The target is a four-helix bundle protein from Mangrovibacterium, and the sequence used here may be one domain of it.

Target sequence: MTTPDQINFRNEMKIRLRTFVLDLLKMTEQIPYSQESKTLKAQLIRSGSSVYANYRAACRARSRNEFFAKLSIVVEEADETEMWLDLLILSEISNNDQTKRLHNESLEILKIMATARKNSN

The starting design is a helical minibinder of 69 residues: MSVSKLVKKLEKYTNPDEAELIEWIVDDLDDDEAKKYLRIMLKIFRQAYDPDYSEELDLAEELEDDDDQ

A model of the two together, with the target as the first chain:
């Protein structure tokens, strides 16, 4: 049974993750095409999109076990998203303030989702 | 180009599970945001995964309506 506070949190989180995905797209648009960058951009957008989509799926889960399983995917994809952002920065393919802000946001998202998963176990 | 046409084009570079997730995201976006999301995704996936990709074909597609490969 989802309480009003849980509904508000989930709605706010969906908006936050949607904003995160759209901001990732905006950032990757600024990265010039290169053999080095093309795979990093694709992997980043794939994992970032998966965080948002699977969080929405988790919110529709019909059991606590299903919710935990979907959140586990969200945590894995958030961790991968953080890694791709870290690599963009370390490789200097994209290490501006925009990319660093998104990297920090990915770390916050990861922490939030890991906590939510722990609390759902 | 329409959202549905863009989704169809993007399916060339995704598996069925990924395609389903993309459609969930698109359903949550208004028409303009969805088109922007899909166009950027398609460009990035073509650059990364299409063995016939070239920057000239990418630019030509942006200027043409769709299937001009």

The site lies mostly on the target's helices. It includes a nonpolar patch formed by Val21, Leu22, Leu25 and Ile45, the small side chains of Ala42, Ser49, Ser50 and Ala53, and charged residues such as Arg18, Glu29, Lys41, Arg46, Arg56 and Arg60. The binder meets it mainly with its second and third helices.

All the structures and outcomes below come from computer prediction, so real binding may differ. Each step mutates the binder and is compared with the parent, the best design up to that point.

## Step 1: position 44

What does Ile44→Val do in the binder's third helix? It leaves the prediction about level. Valine is one carbon smaller, yet it keeps isoleucine's contacts with target Lys41 and Ala42 and also touches target Ile45, while binder Met41 loses touch with target Leu25. The two branched side chains seem to serve about equally, and the parent is retained.

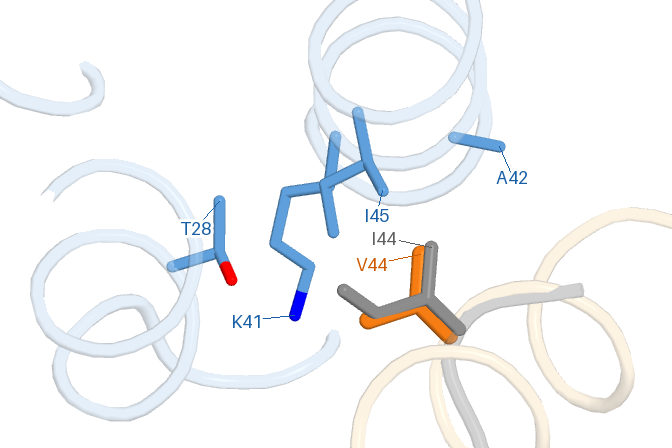
Ile44→Val beside target Thr28, Lys41, Ala42 and Ile45, with the old side chain gray, the new one orange and the target's residues blue. Dashes in these pictures mark polar contacts in a single prediction; the text goes by what most predictions agree on, which may be fewer bonds.

## Step 2: position 49

How does Tyr49→Val fare, farther along that helix? It is a predicted loss. The tyrosine lies against target Ala42 and hydrogen-bonds to target Gln43 and Arg46, whereas valine makes no stable contact. Binder Phe45 also comes away from target Ala42. Valine probably lacks both the reach and the polar tip to engage this surface, so Tyr49 stays.

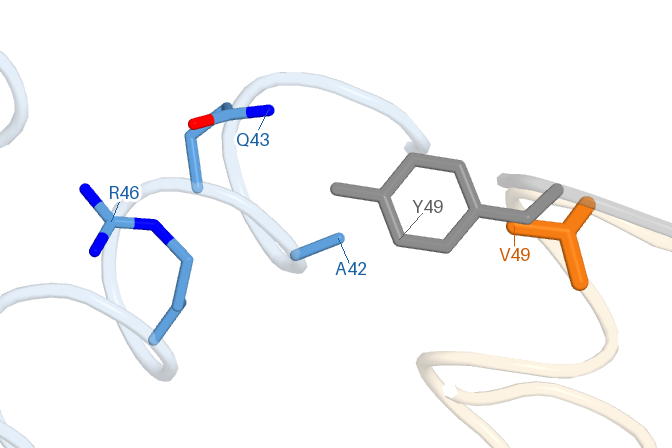
Tyr49→Val with target Ala42, Gln43 and Arg46.

## Step 3: positions 25 and 37

What happens with Ile25→Met/Tyr37→Ile, which alters both contacting helices? The pair comes out behind in the prediction and is dropped. Methionine keeps target Ser49 and Tyr52 but exchanges Ala53 for Val21. Isoleucine at 37 touches target Leu22 and Leu25, giving up the tyrosine's contact with Val21 and its hydrogen bond to Ser49. That missing bond is a plausible cost, although either mutation could be responsible.

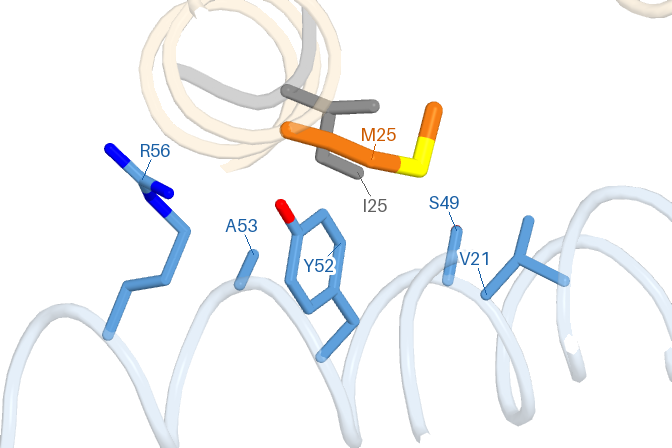
Ile25→Met with target Val21, Ser49, Tyr52, Ala53 and Arg56.

## Step 4: position 40

Does Ile40→Leu, a swap between isomers, make a difference? It does, giving a predicted loss. Both side chains rest against target Leu25 and Glu29, so the contacts do not explain the result. The different branching may alter the fit, and isoleucine is kept.

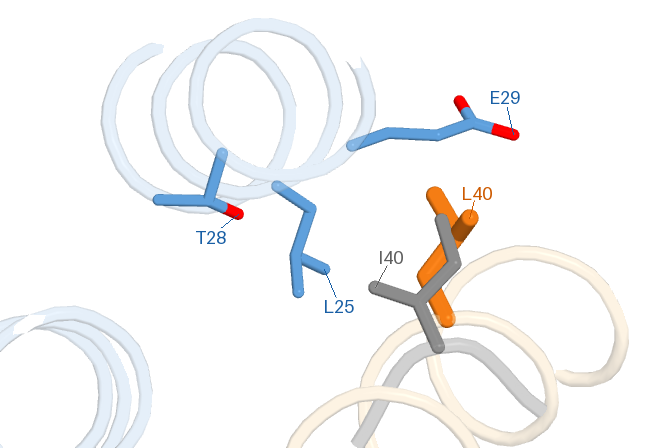
Ile40→Leu with target Leu25, Thr28 and Glu29.

## Step 5: position 44

What comes of Ile44→Tyr? It brings a predicted gain. Tyrosine preserves the contacts with target Lys41 and Ala42, adds Thr28 and Ile45, and hydrogen-bonds to Thr28 and to the backbone at Thr28 and Glu29. Binder Met41 loses target Leu25, and binder Gln47 loses its hydrogen bond to target Lys41.

Valine also reached target Ile45, without benefit, so the advantage probably lies in a ring long enough to carry a hydroxyl to the target's backbone. This design becomes the parent.

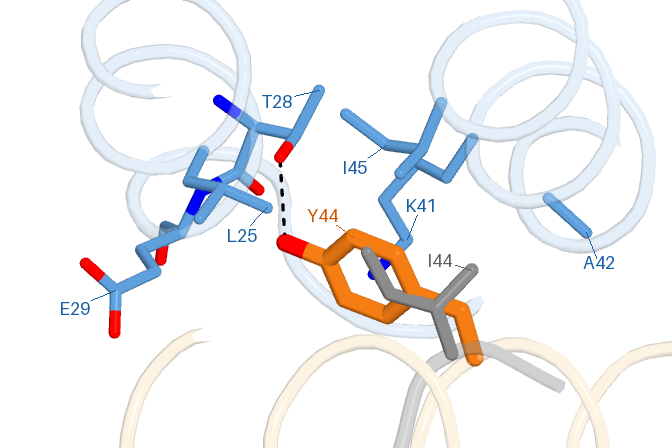
Ile44→Tyr among target Thr28, Glu29, Lys41, Ala42 and Ile45.

## Step 6: position 37

How does the third helix take Tyr37→Arg? The result is a large predicted loss. Arginine touches target Leu22 and Leu25 but loses Val21 and the hydrogen bond to Ser49. Contacts shift along the binder's second helix too: Trp24 gains target Arg56 and Arg60, while Leu21 loses target Ser50, Ile25 loses target Ala53 and Asp28 loses its hydrogen bond to target Tyr52.

A flexible, charged side chain is probably a poor substitute for tyrosine on this nonpolar patch. The parent stands.

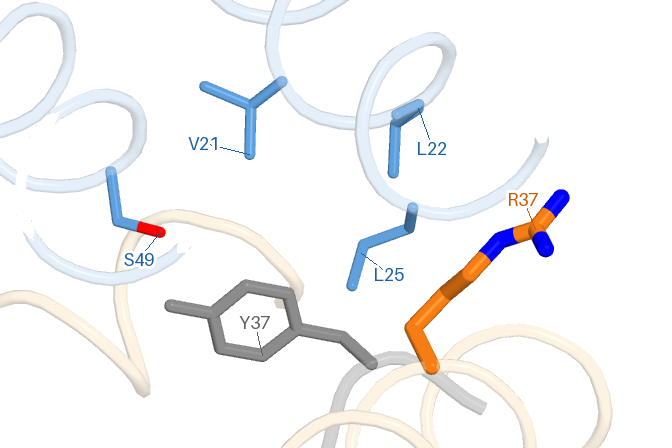
Tyr37→Arg with target Val21, Leu22, Leu25 and Ser49.

## Step 7: positions 37 and 47

Where does Tyr37→Phe/Gln47→Glu leave the design? It falls far behind in the prediction. Glutamate stays against target Tyr33 and adds a salt bridge to target Lys41. Phenylalanine keeps target Val21 and Leu25 but has no hydroxyl to offer Ser49, and binder Asp28 loses contact with target Tyr52. The hydroxyl is again a suspect, though this step cannot separate the two mutations. Neither is kept.

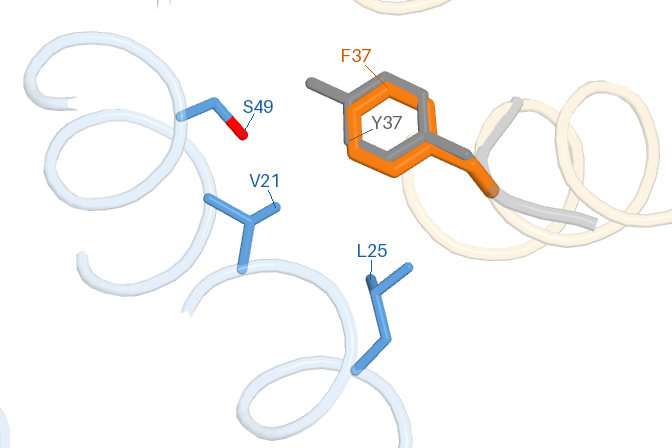
Tyr37→Phe with target Val21, Leu25 and Ser49.

## Step 8: positions 24 and 41

What is the effect of Trp24→Glu/Met41→Val? The pair comes out ahead in the prediction. In the second helix, tryptophan lay against target Ala53 and Ala57. Glutamate keeps Ala53, lies alongside Arg56 and forms salt bridges with Arg56 and Arg60. In the third helix, valine only grazes the target Ile45 that methionine touched.

Matching an acid to the target's arginines is the likelier source of the gain, but neither mutation is tested alone. Both enter the new parent.

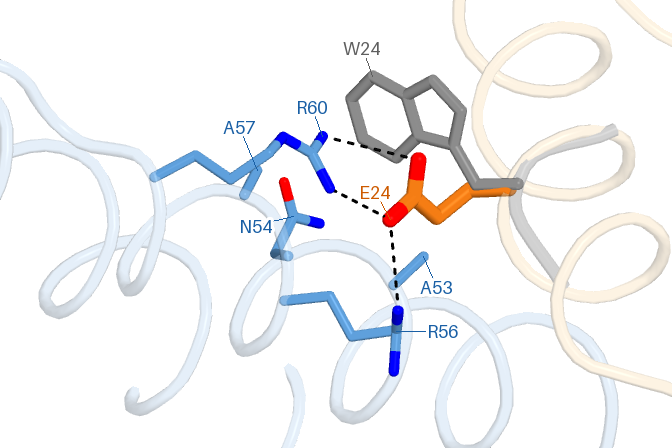
Trp24→Glu with target Ala53, Arg56, Ala57 and Arg60.

## Step 9: position 37

What does Tyr37→Phe do by itself? It produces a large predicted loss. The ring still touches target Val21 and Leu25 and even adds Leu22, but the hydrogen bond to target Ser49 is gone. Binder Glu24 also stops resting against target Ala53 and Arg56.

Only the hydroxyl has been removed, making this the clearest evidence that it matters. Every replacement at 37 lacks the bond to target Ser49, which may help hold the binder in register. Tyrosine remains.

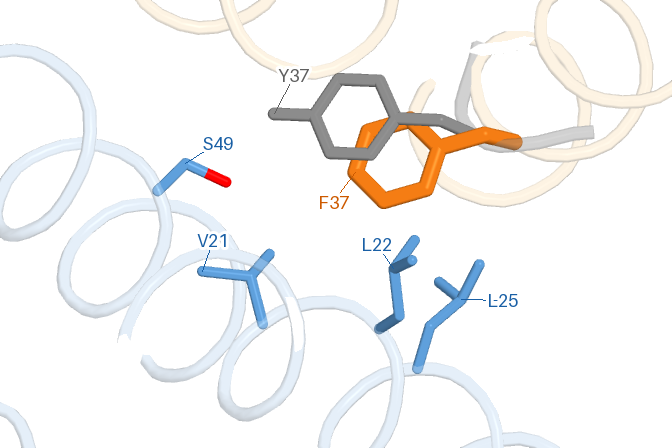
Tyr37→Phe beside target Val21, Leu22, Leu25 and Ser49.

## Step 10: positions 25 and 28

How does Ile25→Val/Asp28→Asn play out in the second helix? It yields a predicted gain and becomes the parent. Valine keeps target Ser49 and Tyr52 and lets go of Ala53. Asparagine still lies against target Tyr52 and Arg56, but a hydrogen bond to Arg56 replaces aspartate's salt bridges with Arg18 and Arg56 and its hydrogen bond to Tyr52. Binder Leu29 gains target Leu22.

Giving up salt bridges would not obviously help, so the contacts explain little here. The helix may settle more comfortably, and the credit belongs to the pair.

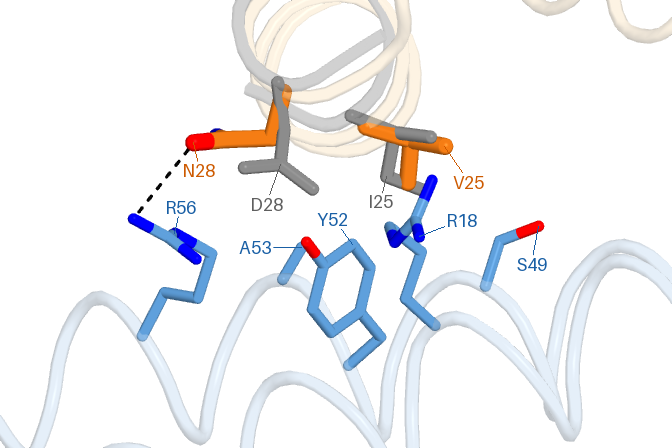
Ile25→Val/Asp28→Asn with target Arg18, Ser49, Tyr52, Ala53 and Arg56.

## Step 11: position 36

Does Lys36→Arg, in the third helix, change anything? The prediction is essentially unmoved. Either side chain forms a salt bridge with target Glu29, which suggests that they do the same job. The parent keeps its lysine.

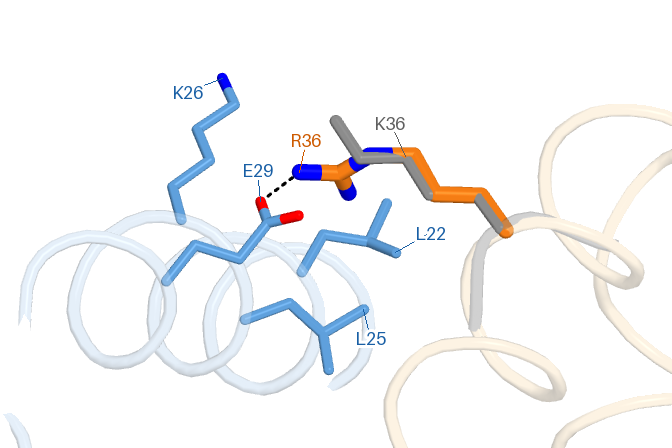
Lys36→Arg with target Leu22, Leu25, Lys26 and Glu29.

## Step 12: position 21

What follows from Leu21→Asn in the second helix? A large predicted loss follows, and the mutation is set aside. Leucine rests against target Ser49 and Ser50, whereas asparagine touches Ala53 and hydrogen-bonds to Asn54. Farther away, binder Lys36 loses its salt bridge with target Glu29, and binder Tyr49 loses its hydrogen bond to target Gln43. These scattered changes suggest that, in this parent, the swap shifts the binder on the site.

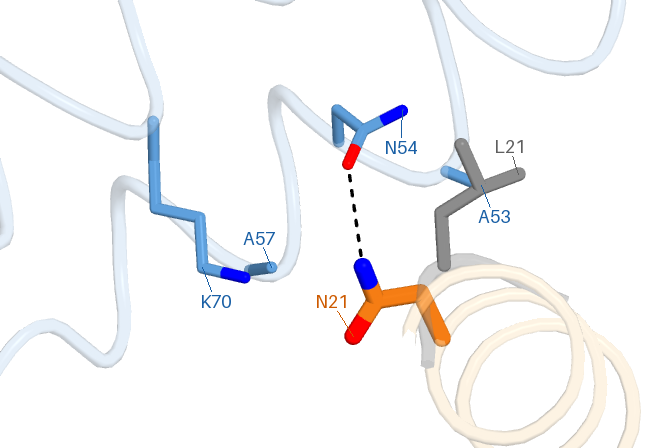
Leu21→Asn with target Ala53, Asn54 and Ala57, the parent overlaid on the variant's pose.

## Step 13: position 18

How does Glu18→Val fare, one helical turn away? It lands far behind in the prediction. The parent's glutamate lies against target Arg46, but the variant cannot be placed reliably, so its contacts are unknown. Removing an acid from beside an arginine is a possible cause. Glu18 is retained.

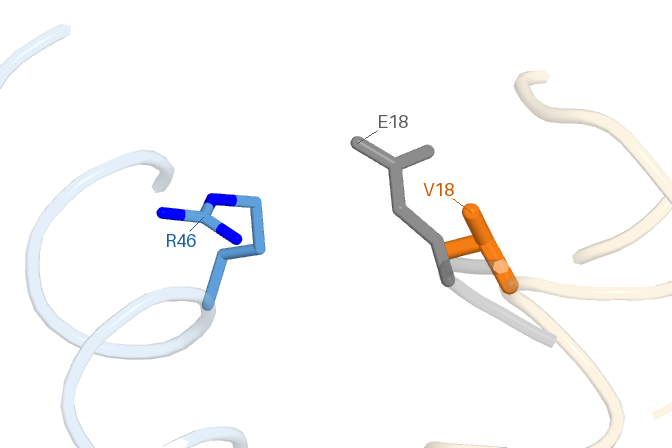
Glu18→Val near target Arg46, with the variant laid onto the parent's pose.

## Step 14: positions 21 and 62

What about Leu21→Asn/Glu62→Leu? This is a large predicted loss, with no trustworthy placement of the binder. In the parent, Leu21 touches target Ser49 and Ser50, while Glu62, in the fourth helix, has no lasting target contact. Asn21 alone already did poorly, so the role of Leu62 is unclear. Both are discarded.

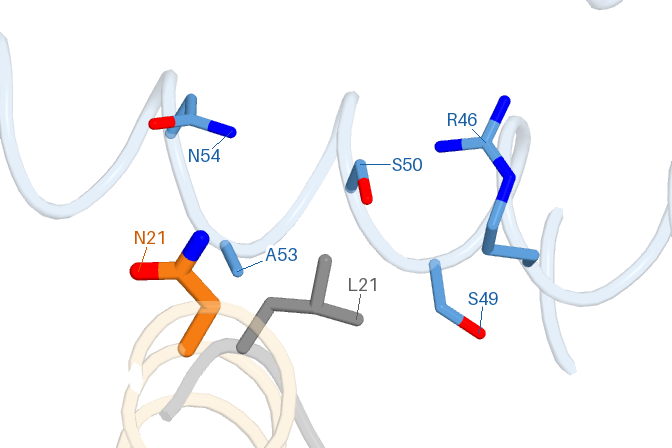
Leu21→Asn with target Arg46, Ser49, Ser50, Ala53 and Asn54.

## Step 15: positions 26 and 52

Does Val26→Ala/Asp52→Asn move the prediction? It comes out roughly even. Binder position 26 is in the second helix and 52 is in a loop, and neither holds a steady contact with the target before or after. That probably explains the indifference, and the parent is unchanged.

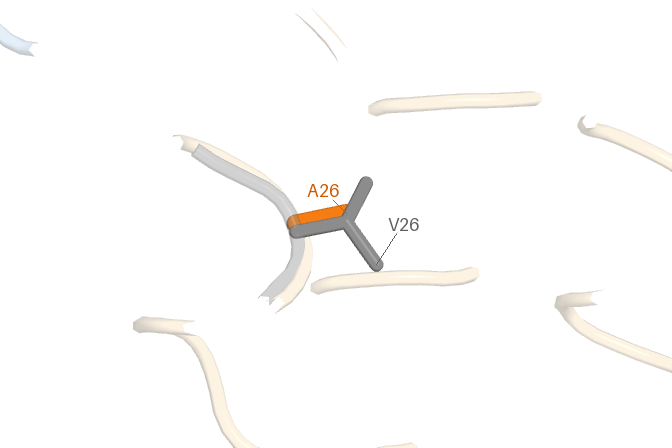
Val26→Ala, with no target residue close enough to be drawn.

## Step 16: positions 18 and 21

What happens with Glu18→Asp/Leu21→Asn? The prediction is about level with the parent, which stays in place. Aspartate keeps the contact with target Arg46 and forms a salt bridge to it. Asparagine gives up target Ser49, but hydrogen-bonds to Ser50 and touches Ala53. Binder Tyr37 gains target Leu22 and Ile45, while binder Lys36 loses its salt bridge with target Glu29.

Compared with step 12, the only difference is Asp18, which appears to offset the cost of Asn21, perhaps by securing this end of the helix to target Arg46. What a position tolerates can depend on its neighbors.

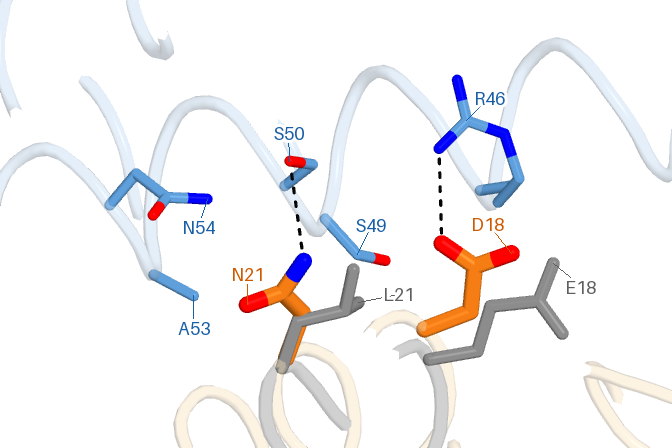
Glu18→Asp/Leu21→Asn with target Arg46, Ser49, Ser50, Ala53 and Asn54.

## Step 17: positions 21 and 49

How does Leu21→Asn/Tyr49→Lys turn out? It ends far behind in the prediction, and the binder's position is too uncertain to read contacts from. The mutations remove the leucine that meets target Ser49 and Ser50, along with the tyrosine that touches target Ala42 and hydrogen-bonds to Gln43. Lysine might also be repelled by target Arg46, but Asn21 could account for the loss alone. Neither is carried forward.

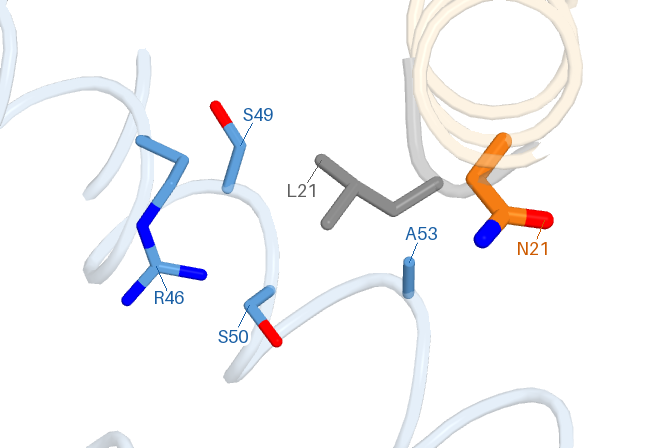
Leu21→Asn with target Arg46, Ser49, Ser50 and Ala53, the variant laid onto the parent's pose.

## The resulting design

The best design is the one from step 10, carrying Trp24→Glu/Ile25→Val/Asp28→Asn/Met41→Val/Ile44→Tyr. It comes out far ahead of the start in the prediction, and its interface is modelled with confidence.

Final sequence: MSVSKLVKKLEKYTNPDEAELIEEVVDNLDDDEAKKYLRIVLKYFRQAYDPDYSEELDLAEELEDDDDQ

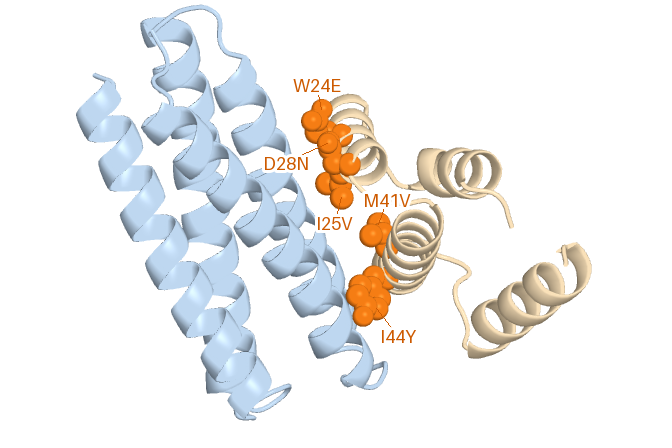
The whole final complex, with the target pale blue, the binder pale orange and the side chains that differ from the start as orange spheres.

## What this target wants

On the binder's third helix, the predictions favor tyrosines that combine surface contact with hydrogen bonding. Tyr37 covers target Val21 and Leu25 while bonding to Ser49, Tyr44 reaches target Thr28 and the nearby backbone, and Tyr49 spans target Ala42 and Gln43. Isoleucine is preferred to leucine at binder position 40, and either lysine or arginine at 36 can pair with target Glu29.

On the second helix, they favor an acid at 18 beside target Arg46, and leucine at 21 against target Ser49 and Ser50. Glu24, facing target Arg56 and Arg60, is favored in combination with Val41. The small Val25 and neutral Asn28, both against target Tyr52, are likewise favored as a pair.

The predictions argue against removing the hydroxyl at binder position 37, putting valine at 18 or 49, and using asparagine at 21 without aspartate at 18. A new salt bridge or hydrogen bond is no guarantee of a predicted gain, so each mutation is best judged by what happens across the whole interface.